Researcher: The target is a DUF2283 domain-containing protein, with this sequence: MVVFMKIEYSQDADVLIIRLRDDEVVDSVDLGEGVIAHLNEKGEVVEIEILDASKSVDFRELVLRIPSGVVA

The starting binder is a nanobody: QVQLQESGGGLVQAGGSLRLSCAASGQTLHDYNMGWFRQAPGKEREFVALIRGRTGYTYYADSVQGRFTISRDNAETTVYLQMNSLKPEDTAVYYCAAYGGSGYFSPDNKDYWGQGTQVTVSS

Computed backbone of the complex, before any changes:
């Protein structure tokens, strides 16, 4: 089974990875403030990487809101 | 299952240069970020530089920008850190890492770290 979305935090490296697609990365764009977007051949975002994540992301709570009808 | 081994550390005078190497063995790291981190005594480990897979995208911490260069051989089994204009503040244990795993070919989304190599910059 293929996981289409993963959120992974490396505590040792303090890096947050948000993987949106199972595809090959061929390009990258620096979004600033330690945020890097990794793109496939079509220019779609495969992965977002956040460096020094504990300094820019509030980890106190993860809230996921999935609108009615998206999973149906 | 990936083993990383650092080499090239040592004692160097301020203003000098060192080149660190990190050899990977065991398997392919296609989508992993390969990078260098360092830890001085009594301080938290900090990011230094990364190079992404086959794209060759590089990114550096502000403290080393313009002085350090990360690179990788064509076989993607060895990552280098060229350190120029070294300062006493660069003194630390330097760790090589493969992190941010791809997941395409393996369910193992584990970060891999070397044992570290000591860099000491004397004034």
């Amino acid at each position: 089974m293929v996981v289409f979305m993963k959120i992974e935090y490396s505590q040792d490296a303090d890096v947050l990875i948000i993987r949106l697609r199972d595809d090959e990365v061929v390009d990258s764009v620096d979004l600033g403030e330690g945020v890097i977007a990794h793109l496939n051949e079509k220019g779609e975002v495969v992965e977002i990487e956040i460096l020094d994540a504990s300094k820019s992301v509030d980890f106190r709570e993860l809230v996921l809101r999935i609108p009615s009808g998206v999973v149906a | 299952q990936v083993q990383l081994q650092e080499s090239g550390g040592g004692l160097v005078q301020a203003g000098g240069s060192l080149r660190l190497s990190c050899a990977a063995s065991g398997q392919t790291l296609h989508d992993y970020n390969m990078g260098w981190f360092r830890q001085a005594p009594g301080k938290e480990r900090e990011f230094v530089a990364l190079i992404r897979g086959r794209t060759g995208y590089t990114y550096y911490a502000d403290s080393v920008q313009g002085r350090f260069t990360i690179s990788r051989d064509n076989a993607e089994t060895t990552v280098y850190l060229q350190m120029n204009s070294l300062k006493p503040e660069d003194t630390a244990v330097y760790y090589c890492a493969a992190y941010g795993g791809s997941g395409y070919f393996s369910p193992d989304n584990k970060d891999y770290w070397g044992q570290g190599t000591q860099v000491t910059v004397s004034s």

How does it sit on the target?

Modeller: It has no reliably predicted position. All structures and outcomes here are computed, with each effect taken from a comparison of predicted interfaces rather than a measurement. Numbering runs sequentially along each chain, without an antibody scheme.

Researcher: What does L50F/G101A do, in the binder's CDR2 and CDR3 loops?

Modeller: Neither old residue has contacts to trust. Predicted affinity rises, and this candidate becomes the incumbent, the design that further substitutions build on. F50 lies against the target's strand residues I36, E49 and L51, while A101 only grazes target E47. The ring plausibly anchors a partly hydrophobic patch, though neither substitution is isolated.

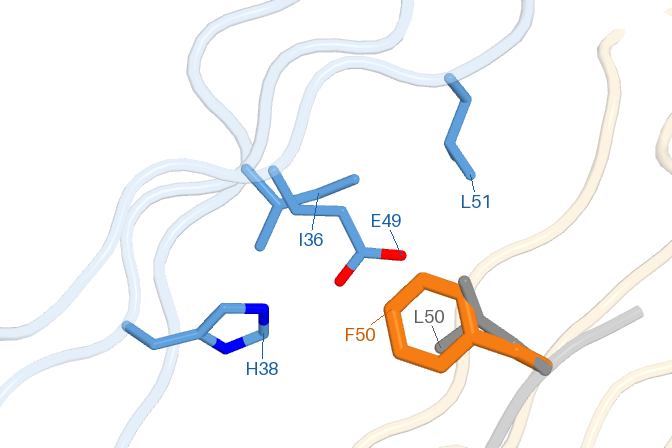
L50F beside target I36, H38, E49 and L51, with the old side chain gray, the new one orange and target residues blue. Throughout, dashed lines are the polar contacts of just the one model drawn; the text counts only contacts that most of the models share.

Researcher: And R52L/Y57R/Y59S/G100N?

Modeller: In CDR2, R52 meets target V25 and H38 and forms a salt bridge with E47. Y57 covers target S28 and I36, and Y59 covers D30, I36 and L51. CDR3's G100 brushes target I17. The candidate is far inferior by the score and has no dependable pose. Removing a salt bridge and two rings probably strips away too much support.

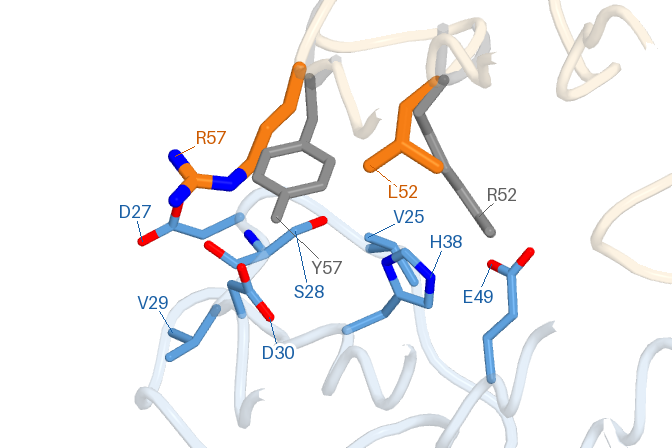
R52L and Y57R overlaid on the earlier design's pose, near target V25, S28, D30 and H38.

Researcher: What about F50V/G100R?

Modeller: F50 rests on the target's I36 and L51 patch, and G100 is near target I17. Predicted affinity falls, and the placement becomes uncertain. Valine may be too short to cover the patch, or arginine too bulky for glycine's place.

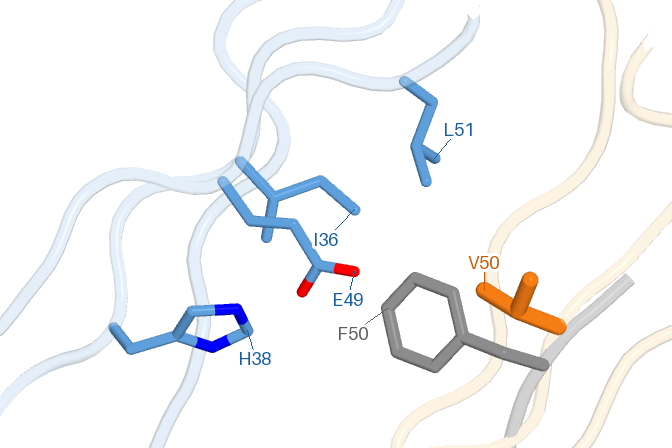
F50V with target I36, H38, E49 and L51.

Researcher: How does R52I/Y59F/F105V/D111N fare?

Modeller: Besides R52's salt bridge and Y59's packing, this involves CDR3, where F105 touches target E8, I17 and R19, and D111 hydrogen-bonds to target S10. The set is predicted to be very damaging. No clear pose remains, so the lost charge at 52 is only one suspect among several.

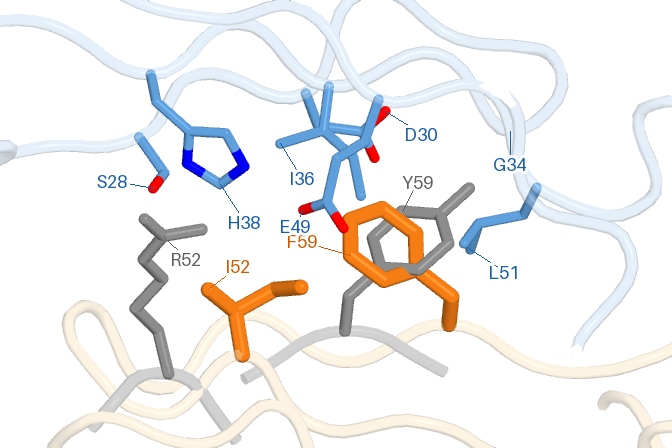
Y59F and R52I with target D30, I36, H38 and L51.

Researcher: What happens with Y57L alone?

Modeller: Y57 lies across target S28 and I36. Predicted affinity falls steeply, and the binder has no settled position. Leucine is still hydrophobic, so this strand surface seems to need the breadth of a flat ring.

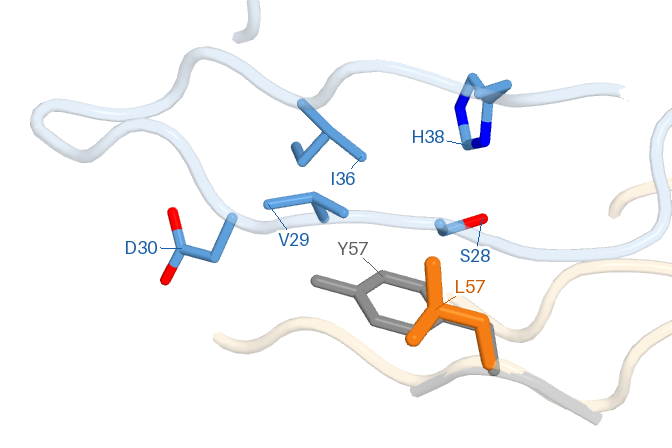
Y57L overlaid on the earlier design's pose, near target S28, I36 and H38.

Researcher: And T55N, in the same loop?

Modeller: T55 nestles against target V25 and V26. The candidate is inferior by the score. N55 only skims target V25 and S28, suggesting that the more polar amide suits the valines poorly. Elsewhere, binder Y99 loses its hydrogen bond to target E49 and gains contact with A13. Binder R45 bonds to the backbone of target D12, but binder D111 comes close to that residue's like charge.

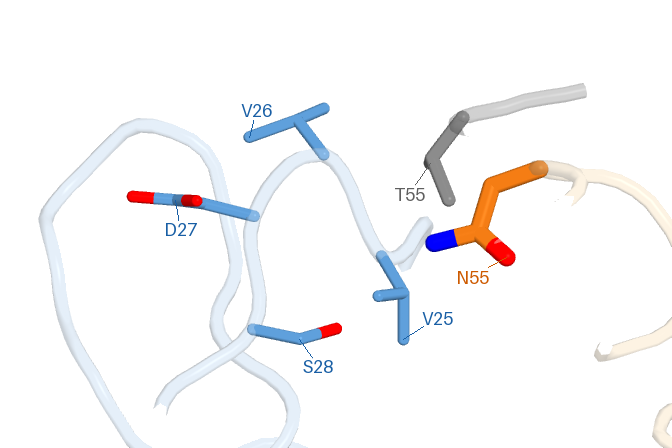
T55N with target V25, V26, D27 and S28.

Researcher: What of T55G/D111F?

Modeller: T55 has those valine contacts, and D111 its bond to target S10. The pair is predicted to be damaging. F111 packs against target S10, A13 and V15, but G55 makes no lasting contact. Binder N33 loses its bond to target E49, and Y99 its contact with target V15. The new packing apparently cannot repay these losses.

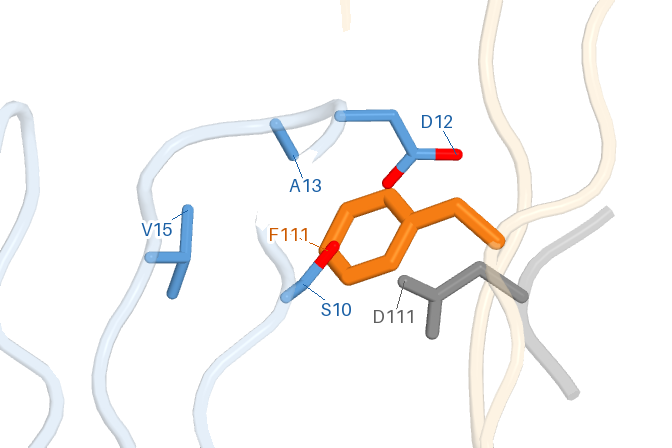
D111F with target S10, D12, A13 and V15.

Researcher: What does Y99F do in CDR3?

Modeller: Y99 touches target V15 and hydrogen-bonds to E49. Predicted affinity falls sharply, leaving no trustworthy pose. Only the hydroxyl is removed, so it seems important in this incumbent. Its bond may not be the whole explanation, since T55N also loses it yet keeps a pose.

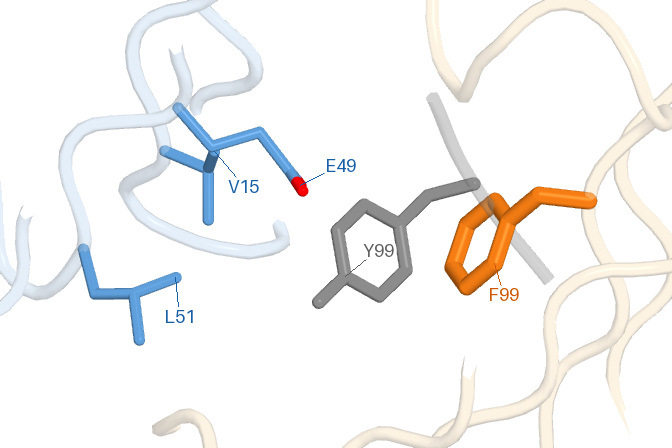
Y99F with target V15, E49 and L51.

Researcher: And R52S/G100E?

Modeller: R52 pairs with target E47, and G100 lightly meets target I17. This candidate is inferior by the score and cannot be placed with confidence. Removing a positive charge and adding a negative one probably suits the target's acidic E47 and E49 poorly.

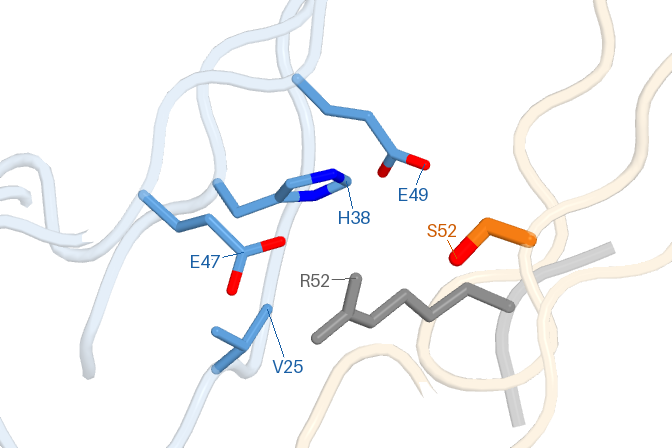
R52S with target V25, H38, E47 and E49.

Researcher: How about R52K/Y57L/Y99Q/S102G?

Modeller: R52, Y57 and Y99 engage target E47, I36 and E49 respectively, among others, and CDR3's S102 grazes target R19, V25 and E47. The combination is predicted to be severely damaging, with no reliable pose. Y57L does that alone, so this says little about whether lysine can replace arginine.

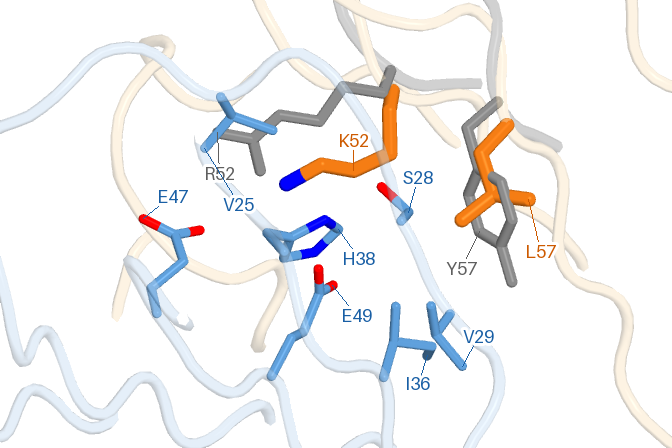
Y57L and R52K overlaid on the earlier design's pose, near target S28, I36, H38 and E47.

Researcher: And Y59L by itself?

Modeller: Y59 spans target D30, I36 and L51. The candidate is far inferior by the score, and its position is unresolved. Leucine probably lacks tyrosine's reach, though the roles of ring and hydroxyl are not separated.

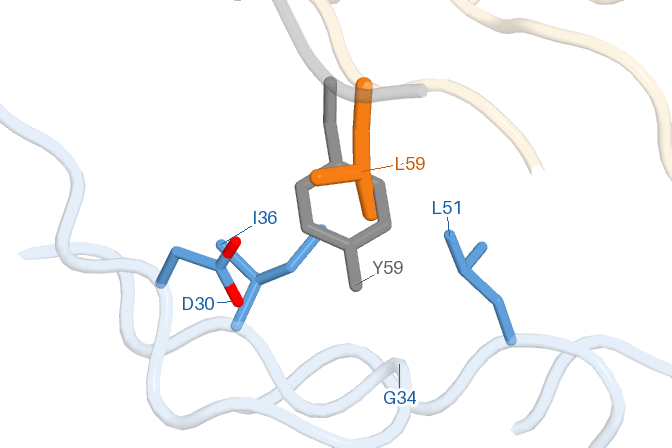
Y59L with target D30, G34, I36 and L51.

Researcher: What about N33R, in CDR1?

Modeller: N33 hydrogen-bonds to target E49. The substitution is predicted to be advantageous and joins the incumbent. R33 forms salt bridges with target E47 and E49 and a hydrogen bond with H38. A long, positive side chain seems well matched to this acidic pair. Binder Y99 gains contact with target A13 and gives up its bond to E49, a loss the arginine may cover.

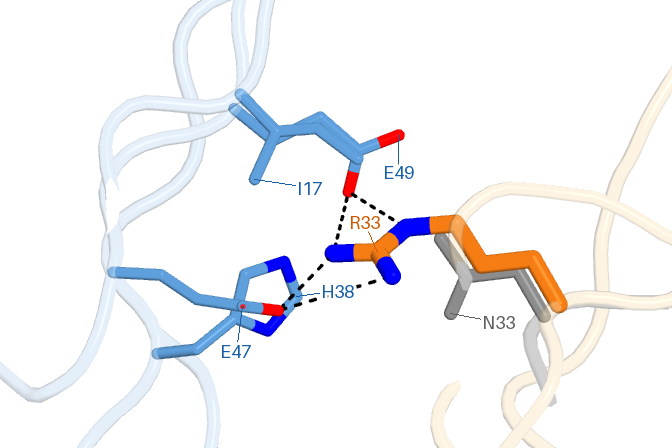
N33R with target I17, H38, E47 and E49.

Researcher: How does T55S/F105R compare?

Modeller: T55 still touches target V25 and V26, while F105 now rests against target K6. This candidate is superior by the score, so both substitutions carry forward. S55 keeps the V26 contact, R105 forms a salt bridge with target D22, and binder Y104 gains packing against target R19. The new charge pair is a plausible cause, but the serine may contribute.

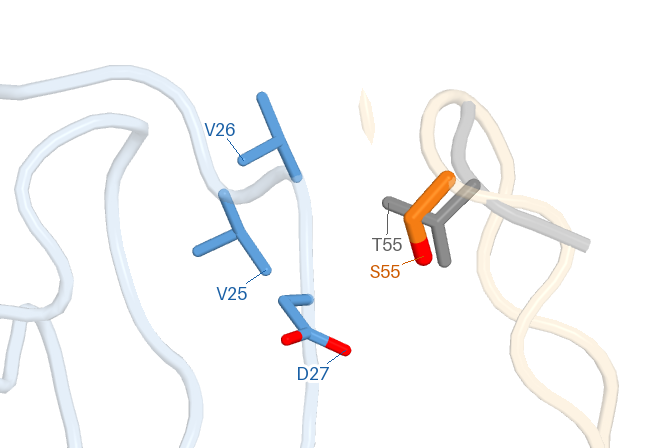
T55S with target V25, V26 and D27.

Researcher: And Y57F/D111N?

Modeller: Y57 covers target S28 and I36, and D111 bonds to target S10. The pair is predicted to be tolerated, with essentially no change, so the incumbent stays. F57 keeps its partners and adds target H38, suggesting that the ring matters more than the hydroxyl. N111 hydrogen-bonds to target S10 and D12. Nearby, binder R33 replaces R52 beside the like charge of target R19. Why the added contacts bring no gain is unclear.

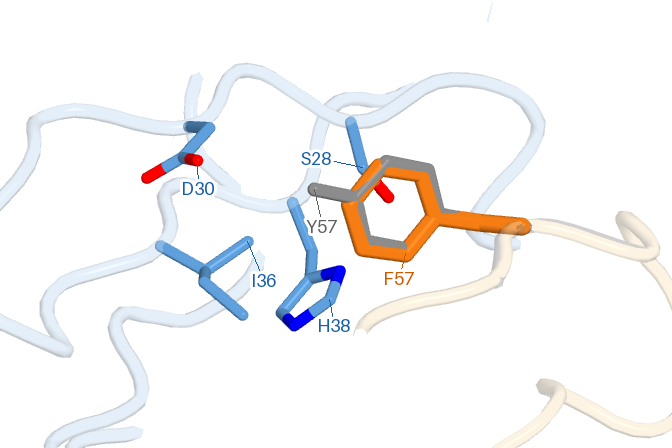
Y57F with target S28, D30, I36 and H38.

Researcher: What does Y57R/Y104F do?

Modeller: Y57 has the same strand contacts. CDR3's Y104 packs against target F4, K6, R19 and D22, and hydrogen-bonds to the backbones of F4 and R19. Predicted affinity falls a long way, and no convincing pose emerges. Losing the ring at 57, the hydroxyl at 104, or both could account for it.

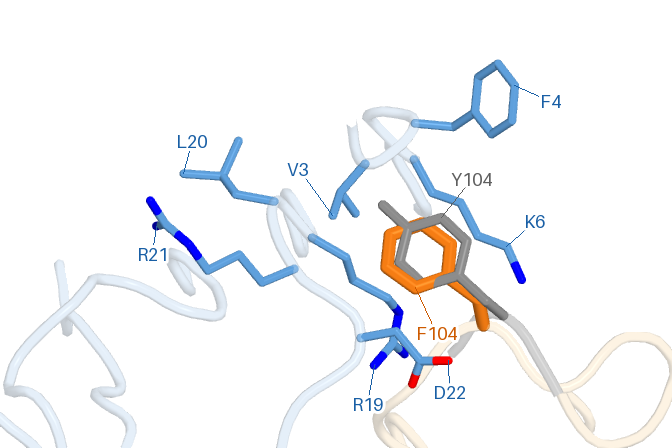
Y104F with target F4, K6, R19 and D22.

Researcher: And R54K/S55M/Y57F/D111N?

Modeller: CDR2's R54 forms a salt bridge with target E24, and S55 touches target V26. Y57 and D111 sit as before. Predicted affinity rises, making this the incumbent. K54 keeps the salt bridge, and both K54 and M55 pack against target V26 and form backbone-to-backbone hydrogen bonds with it. M55 also reaches target D27. F57 retains the ring contacts, and N111 bonds to target S10 and D12. Binder D31 gains a salt bridge with target R19, while F50 and R52 add contacts with target H38.

Since Y57F/D111N is neutral alone, the gain probably depends on the changes at 54 and 55, perhaps through pairing with the edge of the target's strand.

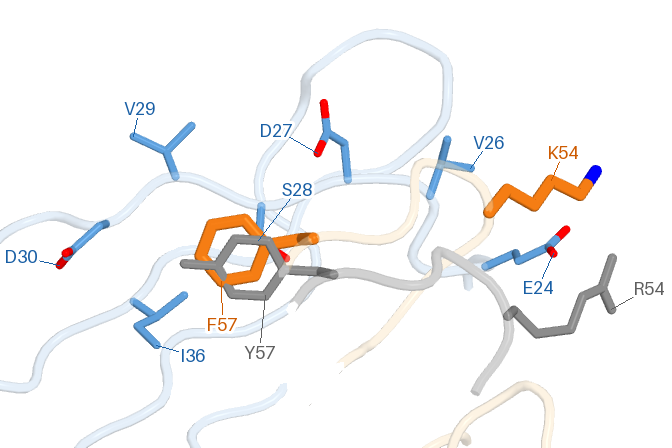
Y57F and R54K with target E24, V26, S28 and I36.

Researcher: Which design is best overall?

Modeller: That candidate, carrying N33R/L50F/R54K/T55M/Y57F/G101A/F105R/D111N. It is far superior to the start by the score, and its interface is confidently predicted. Its sequence is: QVQLQESGGGLVQAGGSLRLSCAASGQTLHDYRMGWFRQAPGKEREFVAFIRGKMGFTYYADSVQGRFTISRDNAETTVYLQMNSLKPEDTAVYYCAAYGASGYRSPDNKNYWGQGTQVTVSS

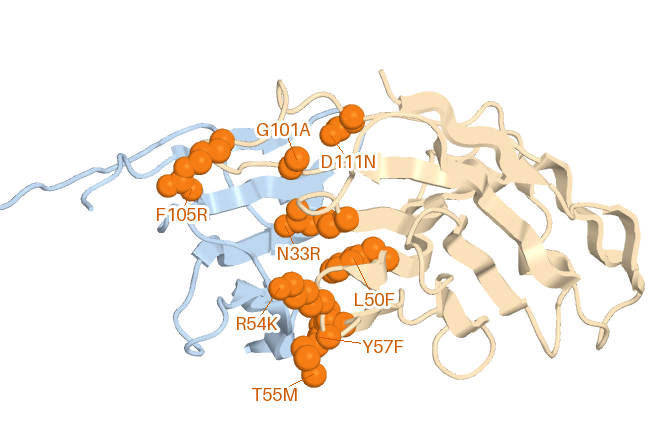
The whole final complex, with the target pale blue, the binder pale orange and side chains that differ from the start as orange spheres.

Researcher: What does this target want from a binder?

Modeller: The predictions favor aromatic rings at binder positions 50, 57 and 59, over the strand surface around target I36 and L51. They favor arginine at 33, and probably at 52, facing target E47 and E49, although 52 never changes alone. Binder 54 and 55 do best close against target V26, with a positive charge toward E24.

In CDR3, they favor keeping tyrosine at 99. With less direct support, they also favor tyrosine at 104, arginine at 105 toward target D22, and a hydrogen-bonding side chain at 111 toward target S10. They argue against leucine at 57 or 59, asparagine at 55 and, more tentatively, replacing glycine at 100 or removing positive charge near the acidic pair.